Engineer: The target is a phasin domain-containing protein from Halomonadaceae: MQDKMMDAFNTQTRQMFEPMRKMNSLMLNNMEKLTQYQLEAMKRYSQMGTERIRSATEIKDAESLRDFGTKQAEMMNELSQQMQEDARVMGEMSLQFKSEMEKLFSEAGQKMSEQATSAVKGEQPAKASSQSSRKN

The starting nanobody, numbered sequentially along its chain, is: QVQLQESGGGLVQAGGSLRLSCAASGIISSQNLLAWYRQTPGKQRERIAIIFSAGFTSYVDSVKGRFTISRDDAKNTMYLQMNSLIPEDTAVYYCNLLNLDGDDPGSFWGRGTQVTVSS

Here is the predicted structure of the unmutated complex.
């Protein structure tokens, strides 16, 4: 009697914590991916800025000043385009994360329903089966 | 360290097609973002196409509808199908692998392959 109550308690406790553990792992993986992407993007932006500073140190006449201004405008357009593309990529990472989380919730709900159904059936068939097994 | 090697570049007439391949020396996994970049002389390297794991792709407007990126992780290879080529597509094309794994992050580049589109 107490062993069956302890087994039911352990099973219910496992059912409560298993989905939470899977959700925490999925959240961690998504945050790590997003962080790595953002760091790579920051590296790209920093390299563009360093290139602009180096180009500024090469200004020495009117021609090189004019060339610097032209390339500065080009860099500003390129930076804007890269930031927009990076936002799109991070948005798609978030959509993939949402989709995986919804799948995890759906699977967890189905598994809990199946375990509840199995527990009810196990009690009734066992009782009937033990009475009918007497045959030589 | 992952090493990348591009192939399939060359000279082609305007309106023609090329297929670029990028072979990786290591395993490509769902934790890798794969991309193609191109660079013309005097300009910054431009990311023109990306592909995630099973199917998200994104393209810059200048190649959308003409270029298709794909990946075959079992063969550790990604591809860029380039159709309806125009002279403005002339550039050195680089493949790129971004490892999003927090334990071994990194961005890895191929040596580049020249694509020249003549008018």
């Amino acid at each position: 009697m107490q062993d069956k109550m302890m087994d039911a308690f352990n099973t219910q406790t496992r059912q409560m914590f298993e989905p939470m553990r899977k959700m925490n792992s999925l959240m961690l993986n998504n945050m790590e991916k997003l962080t790595q992407y953002q760091l790579e993007a920051m590296k790209r932006y920093s390299q563009m800025g360093t290139e602009r500073i180096r180009s500024a140190t090469e200004i020495k006449d009117a021609e090189s000043l004019r060339d610097f201004g032209t390339k500065q405008a080009e860099m500003m357009n390129e930076l804007s385009q890269q930031m927009q593309e990076d936002a799109r990529v991070m948005g798609e990472m978030s959509l993939q994360f949402k989709s995986e989380m919804e799948k995890l919730f759906s699977e967890a709900g189905q598994k809990m329903s199946e375990q509840a159904t199995s527990a009810v059936k196990g009690e009734q068939p066992a009782k009937a089966s033990s009475q009918s097994s007497r045959k030589n | 360290q992952v090493q990348l090697q591009e192939s399939g570049g060359g000279l082609v007439q305007a309106g023609g097609s090329l297929r670029l391949s990028c072979a990786a020396s290591g395993i490509i996994s769902s934790q890798n973002l794969l991309a193609w970049y191109r660079q013309t002389p005097g300009k910054q390297r431009e990311r023109i196409a990306i592909i995630f794991s099973a199917g998200f792709t994104s393209y810059v407007d200048s190649v959308k509808g003409r270029f298709t990126i794909s990946r075959d992780d079992a063969k550790n290879t990604m591809y860029l199908q380039m159709n309806s080529l125009i002279p403005e597509d002339t550039a050195v094309y680089y493949c790129n692998l971004l490892n999003l794994d927090g334990d071994d992050p990194g961005s890895f580049w191929g040596r580049g392959t020249q694509v020249t589109v003549s008018s």

Analyst: Every structure and every effect on binding here comes from computation, not experiment.

Engineer: The first variant combines S30R in CDR1 with L100Y in CDR3. S30 has no lasting target contact, while L100 rests against the target's K33, Q36 and Y37. What happens?

Analyst: Predicted affinity decreases sharply, and no reliable pose emerges. Tyrosine may be too bulky for the leucine's place, though the arginine could also be responsible.

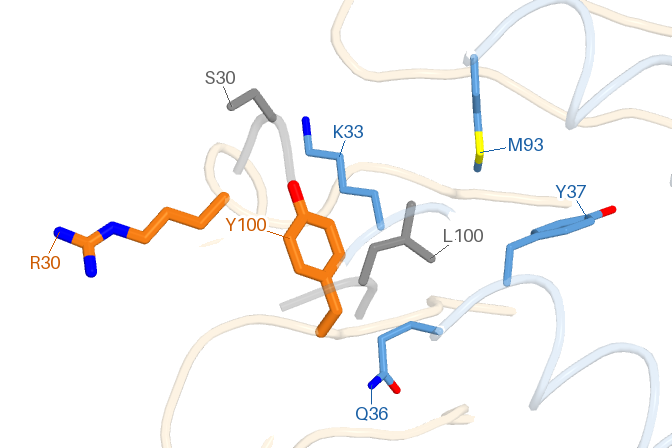
L100Y and S30R are shown near target K33, Q36, Y37 and M93, with old side chains gray, new ones orange and target residues blue. Throughout, dashed lines are the polar contacts of just the one model drawn; the text counts only contacts that most of the models share.

Engineer: What about S53T and G55D in CDR2? Neither original residue keeps a contact with the target.

Analyst: Predicted binding is stronger, making this the running best. T53 grazes target E92 and Q96, D55 makes no consistent contact, and the binder's framework Q44 now meets target E51. Such light contacts don't clearly explain the gain.

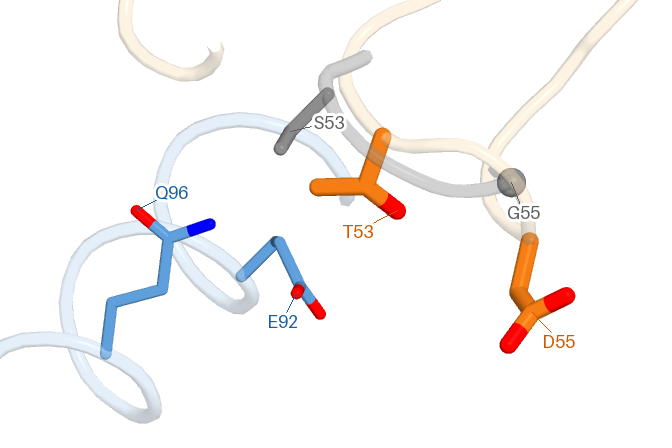
S53T and G55D are shown with target E92 and Q96.

Engineer: On that background, consider Q31N, F52Y and F56L. In CDR1, Q31 hydrogen-bonds to target K33. In CDR2, F52 lies against target E92 and M93, and F56 against R88, V89 and E92.

Analyst: Predicted affinity increases, and all three mutations carry forward. N31 only brushes target K33, but Y52 hydrogen-bonds to it and contacts M93 and F97. L56 sits against target E92, M93 and Q96, and T53 gains a hydrogen bond to Q96. Some contacts go, including binder R47's salt bridge to target E85. Tyrosine plausibly suits a spot with both nonpolar surface and a lysine, but the mutations share the credit.

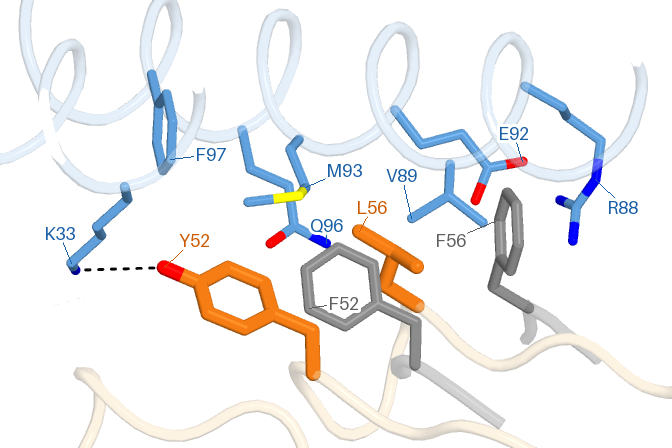
F52Y and F56L are shown with target K33, R88, V89, E92, M93, Q96 and F97.

Engineer: Next come S30Q, L98N and D103P. The backbone of S30 now hydrogen-bonds to target K33. In CDR3, L98 leans on target E40, and D103 is near the like-charged target E32.

Analyst: The combination is predicted to be very harmful and yields no dependable pose. Asparagine gives up nonpolar surface and proline constrains the loop, so there are several possible causes.

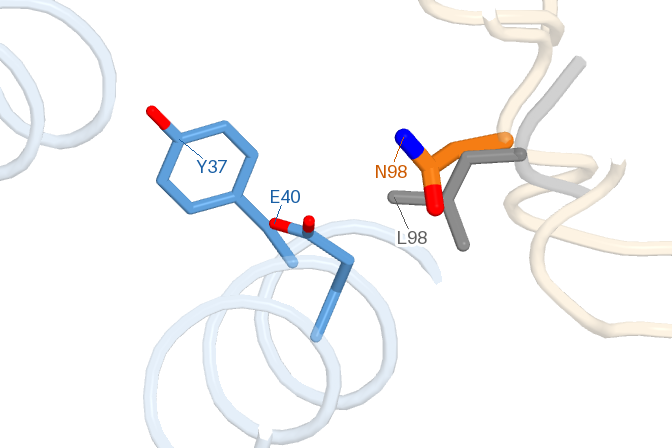
L98N is shown with target Y37 and E40.

Engineer: How do S58T and D103N fare? S58, in CDR2, hydrogen-bonds to target E85 and R88, and D103 has that acidic neighbor, target E32.

Analyst: Predicted binding is weaker. N103 removes the charge repulsion but finds no stable partner, and T58 only skims target R88, V89 and E92. Binder R47 regains its salt bridge to target E85, while Y52 leaves target F97. Losing the serine's hydrogen bonds may outweigh any electrostatic relief.

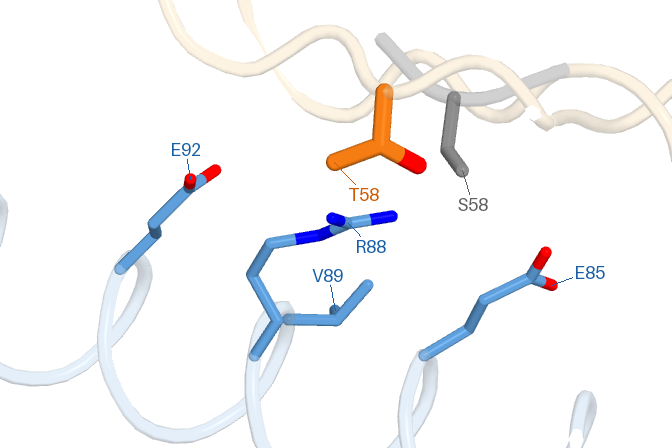
S58T is shown with target E85, R88, V89 and E92.

Engineer: Suppose S58T comes with L100E and G102Y. S58 bonds to target E85 and R88, L100 covers target K33, Q36 and Y37, and G102 in CDR3 just reaches target E32 and Q36.

Analyst: Predicted affinity decreases steeply, with no trustworthy pose to inspect. Glutamate may be a poor substitute for leucine's nonpolar packing, and tyrosine could crowd the space around the glycine.

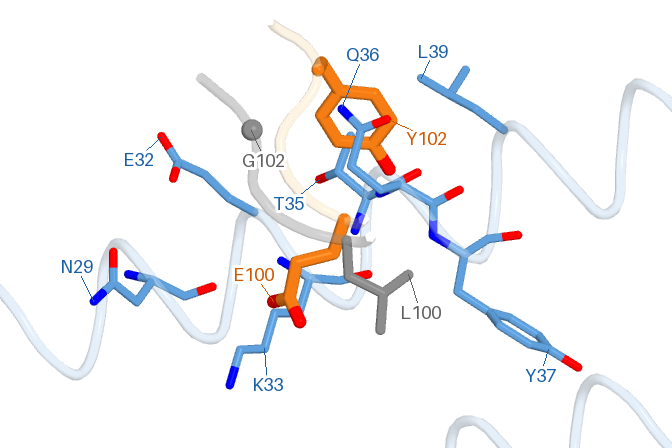
L100E and G102Y are shown near target E32, K33, Q36 and Y37.

Engineer: And S30R, L98E and D103E? They replace the serine whose backbone bonds to target K33, the leucine against target E40 and the aspartate near target E32.

Analyst: Predicted binding is much weaker. R30 and E103 hold no regular contacts, and E98 presses against target E40, where the two negative charges probably repel. In CDR2, Y52 loses target F97, and T53 and L56 no longer pack against target Q96.

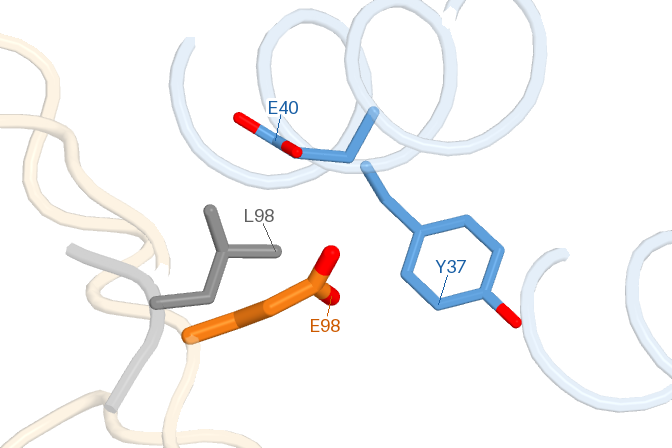
L98E is shown with target Y37 and E40.

Engineer: What do Y52R and P105S do? Y52 bonds to target K33 and lies on M93 and F97, while P105 in CDR3 rests on target Q36.

Analyst: They are predicted to be strongly harmful, and the pose is uncertain. Arginine would trade an aromatic ring for a positive charge beside the target's lysine. Removing the proline might also loosen CDR3.

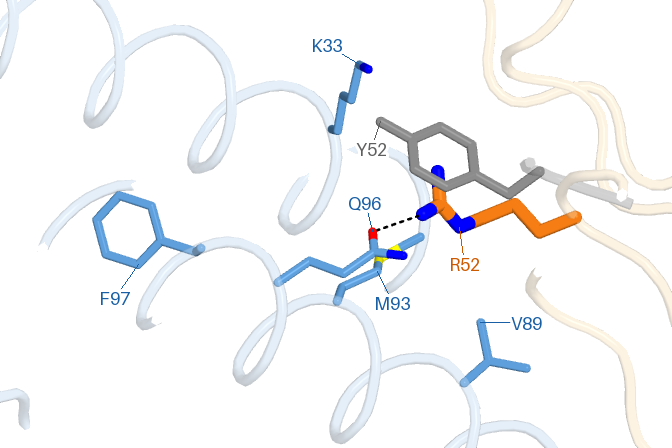
Y52R is shown with target K33, V89, M93, Q96 and F97.

Engineer: Take L33Y with T57N. The binder's L33, in CDR1, contacts target Y37, and the backbone of T57, in CDR2, hydrogen-bonds to target R88.

Analyst: There is a large decrease in predicted affinity. Y33 contacts target V89 and M93 instead of Y37, and N57 has no persistent partner. Y52 loses target M93 and F97, and T53 loses its bond to target Q96. The new ring may displace Y52 from the methionine.

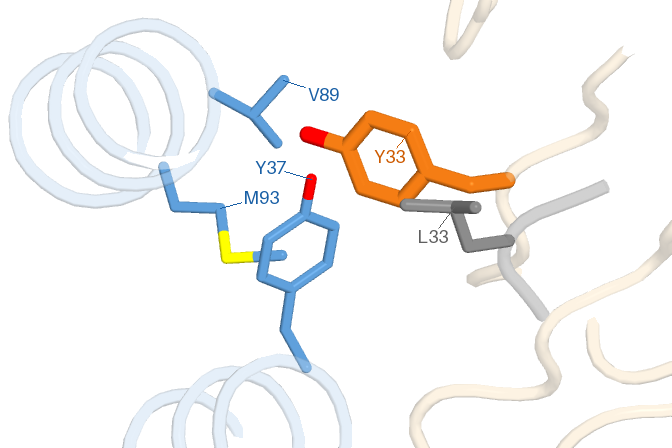
L33Y is shown with target Y37, V89 and M93.

Engineer: What if S30Q is paired with Y52Q? Both original residues hydrogen-bond to target K33, and Y52 also touches M93 and F97.

Analyst: Predicted binding is far weaker, and no convincing pose forms. Glutamine can hydrogen-bond but offers no ring for the methionine and phenylalanine. S30Q also appeared in an earlier large loss, so the cause remains ambiguous.

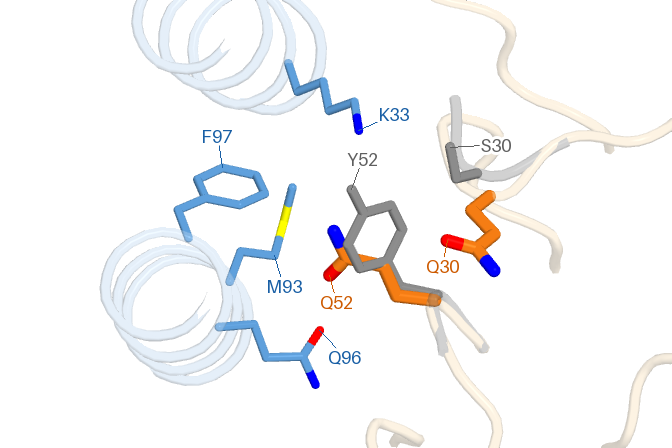
Y52Q and S30Q are shown with target K33, M93, Q96 and F97.

Engineer: Now Y59W, L100V and P105R. Y59 in CDR2 brushes target E85, L100 spans target K33, Q36 and Y37, and P105 meets target Q36.

Analyst: This set is predicted to be very harmful, leaving the pose unresolved. Valine is nonpolar but may be too short to fill the leucine's place, although either accompanying mutation could account for the loss.

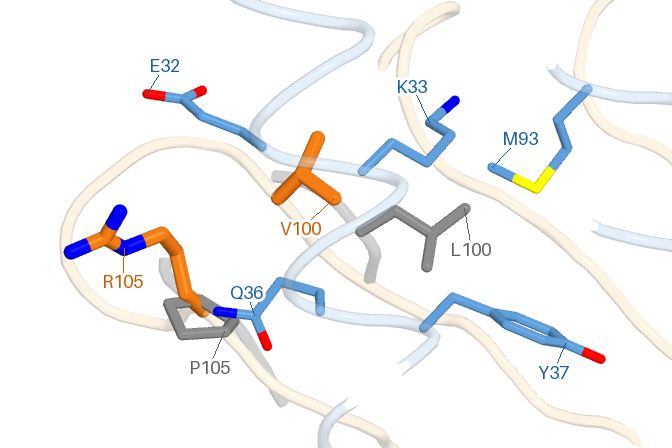
L100V and P105R are shown with target E32, K33, Q36, Y37 and M93.

Engineer: How about S30G, L100Q and P105L? S30 has its backbone bond to target K33, L100 sits on K33, Q36 and Y37, and P105 also sits on Q36.

Analyst: Predicted affinity decreases greatly. G30 loses its bond. Q100 hydrogen-bonds to the backbone of target K33 but gives up Q36 and Y37, while L105 keeps Q36. Binder L98 and G106 gain contacts, but Y52 loses target F97 and T53 loses target Q96. The new polar bonds apparently don't compensate for what is lost.

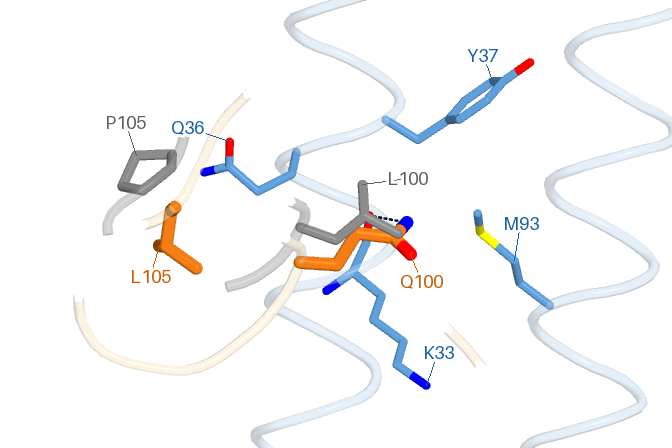
L100Q and P105L are shown with target K33, Q36, Y37 and M93.

Engineer: Consider L100K and D103T, replacing the leucine on target K33, Q36 and Y37 and the aspartate near target E32.

Analyst: Again predicted binding is much weaker, without a credible pose. A lysine could be repelled by target K33. More broadly, every replacement of L100 so far accompanies a large loss, suggesting that leucine's shape and nonpolar character both matter.

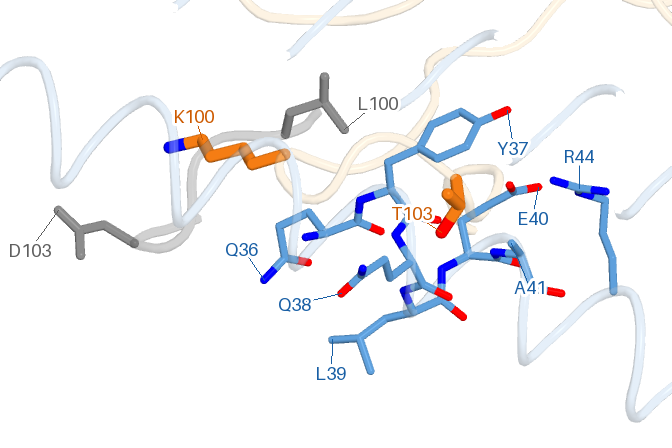
L100K and D103T are shown near target Q36, Y37, E40 and R44.

Engineer: What about N31R with Y52F? N31 grazes target K33, while Y52 hydrogen-bonds to it and lies against M93 and F97.

Analyst: The pair is predicted to be markedly harmful. R31 still only grazes the lysine. F52 contacts target K33 and M93, but without the hydrogen bond or F97, and binder T53, L56 and S58 each lose some contact. This suggests the tyrosine's hydroxyl matters, though the arginine may contribute.

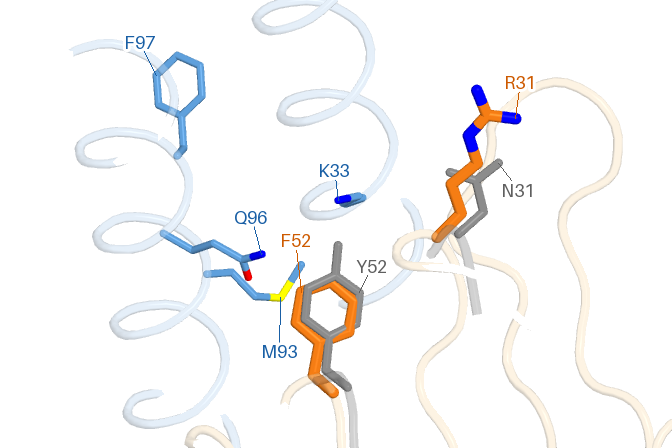
Y52F and N31R are shown with target K33, M93, Q96 and F97.

Engineer: Next are L98V and G102S in CDR3. L98 leans on target E40, and G102 lightly touches target E32 and Q36.

Analyst: Predicted affinity increases, and this becomes the running best. V98 keeps target E40, while S102 hydrogen-bonds to target E32 and nestles against it and Q36. Binder D103 is no longer close to that glutamate. In the framework, Q44 gains target M75 and E78, and R47 gains a backbone bond to E78 while losing its bond to Y37. A small hydroxyl-bearing side chain seems well suited to the acidic neighbor, but neither mutation is isolated.

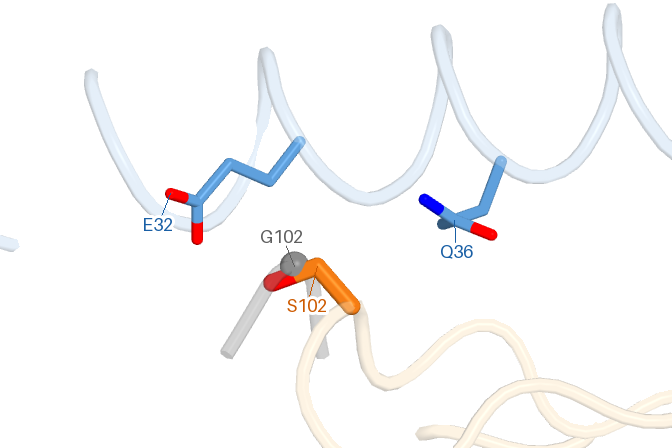
G102S is shown with target E32 and Q36.

Engineer: From there, what do S30Q and I50Y give? S30 keeps its backbone bond to target K33, and I50 in CDR2 skims target E85 and V89.

Analyst: Predicted binding is far weaker. Y50 rests on target V89, and Q30 only brushes target K33, which now bonds to binder N31. The framework's recent contacts with target M75 and E78 disappear. The larger side chains may shift how the nanobody sits.

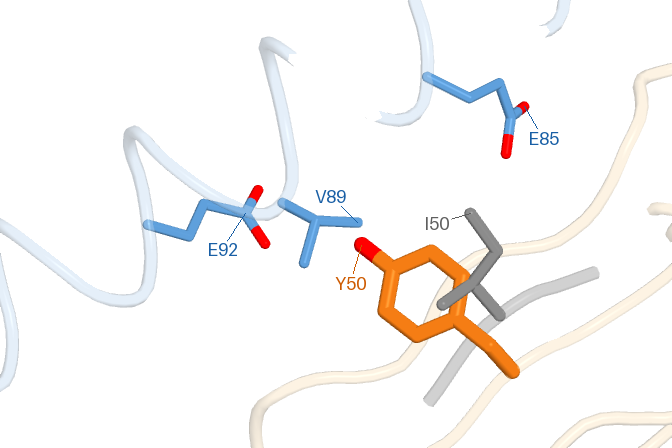
I50Y is shown with target E85, V89 and E92.

Engineer: And N31K with Y59F? N31 makes only glancing contact with target K33, as does Y59 with target E85.

Analyst: These are predicted to be harmless but bring no clear gain, so the running best stays. Both contacts remain slight, and binder Q44 adds a backbone bond to target E74. The positions look peripheral. Tolerance of lysine here also suggests that positive charge at 31 alone doesn't explain the loss with N31R and Y52F.

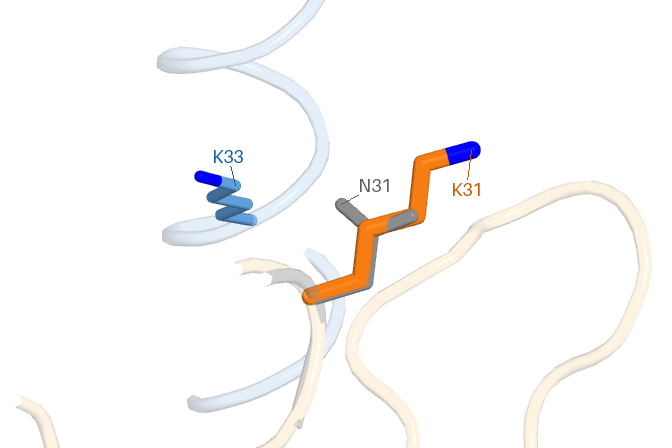
N31K is shown with target K33.

Engineer: What about N31D and L56Y? N31 just reaches target K33, and L56 lies across target V89, E92, M93 and Q96.

Analyst: Predicted affinity is essentially unchanged, and neither mutation is kept. D31 forms a salt bridge with target K33. Y56 hydrogen-bonds to target E85 and keeps E92, but gives up the leucine's other contacts. Y52 also loses target F97, and S58 its bond to target R88. Gains and losses may simply cancel.

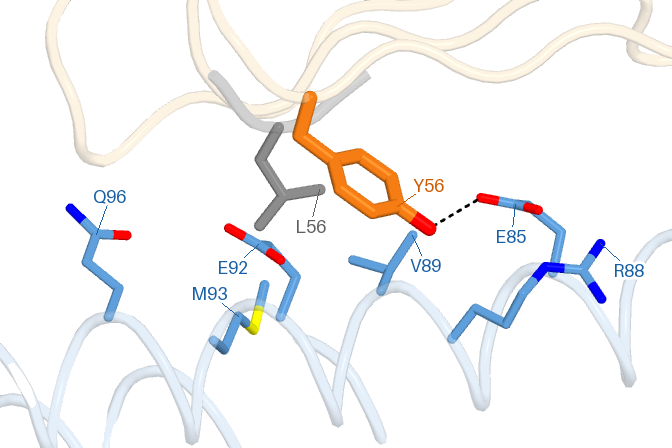
L56Y is shown with target E85, R88, V89, E92, M93 and Q96.

Engineer: Which design is best overall?

Analyst: The one carrying Q31N, F52Y, S53T, G55D, F56L, L98V and G102S. Its modelled interface is confident, and its predicted binding is much stronger than the starting nanobody's. Its sequence is: QVQLQESGGGLVQAGGSLRLSCAASGIISSNNLLAWYRQTPGKQRERIAIIYTADLTSYVDSVKGRFTISRDDAKNTMYLQMNSLIPEDTAVYYCNLVNLDSDDPGSFWGRGTQVTVSS

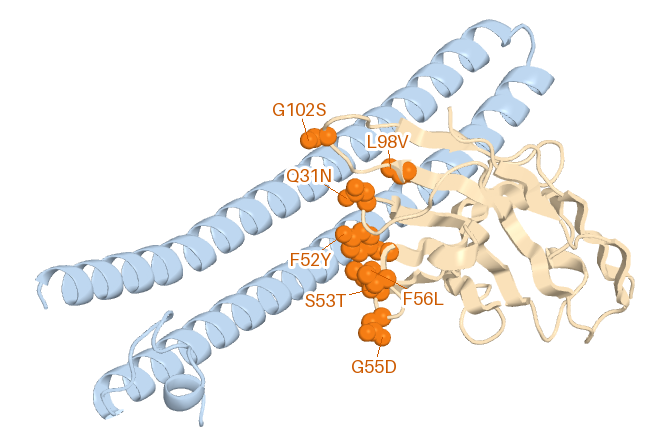
The final complex is shown with the target pale blue, the binder pale orange and the mutated side chains as orange spheres.

Engineer: So what does this target want from a binder?

Analyst: The predictions favor nonpolar packing on its helices, supported by well-placed hydrogen bonds. In CDR2, that means tyrosine at 52 to reach target K33, M93 and F97, threonine at 53 for target Q96, and serine at 58 for target R88. Leucine at 56 covers target V89 through Q96, though tyrosine is tolerated alongside N31D.

In CDR3, they favor leucine at 100 against target K33, Q36 and Y37, a nonpolar valine at 98 against E40, serine at 102 for E32, and proline at 105 on Q36. In CDR1, they favor keeping S30 and L33. The framework contributes too, with binder R47 forming salt bridges to target E85 and D86, and Q44 resting on target M75 and E78. Binder positions 31 and 59 appear more forgiving.

The predictions argue against replacing binder S30, Y52 or L100, putting an acid at 98 beside target E40, or adding bulky rings at 33 or 50. Since every variant changes several residues, these preferences are inferences from combinations.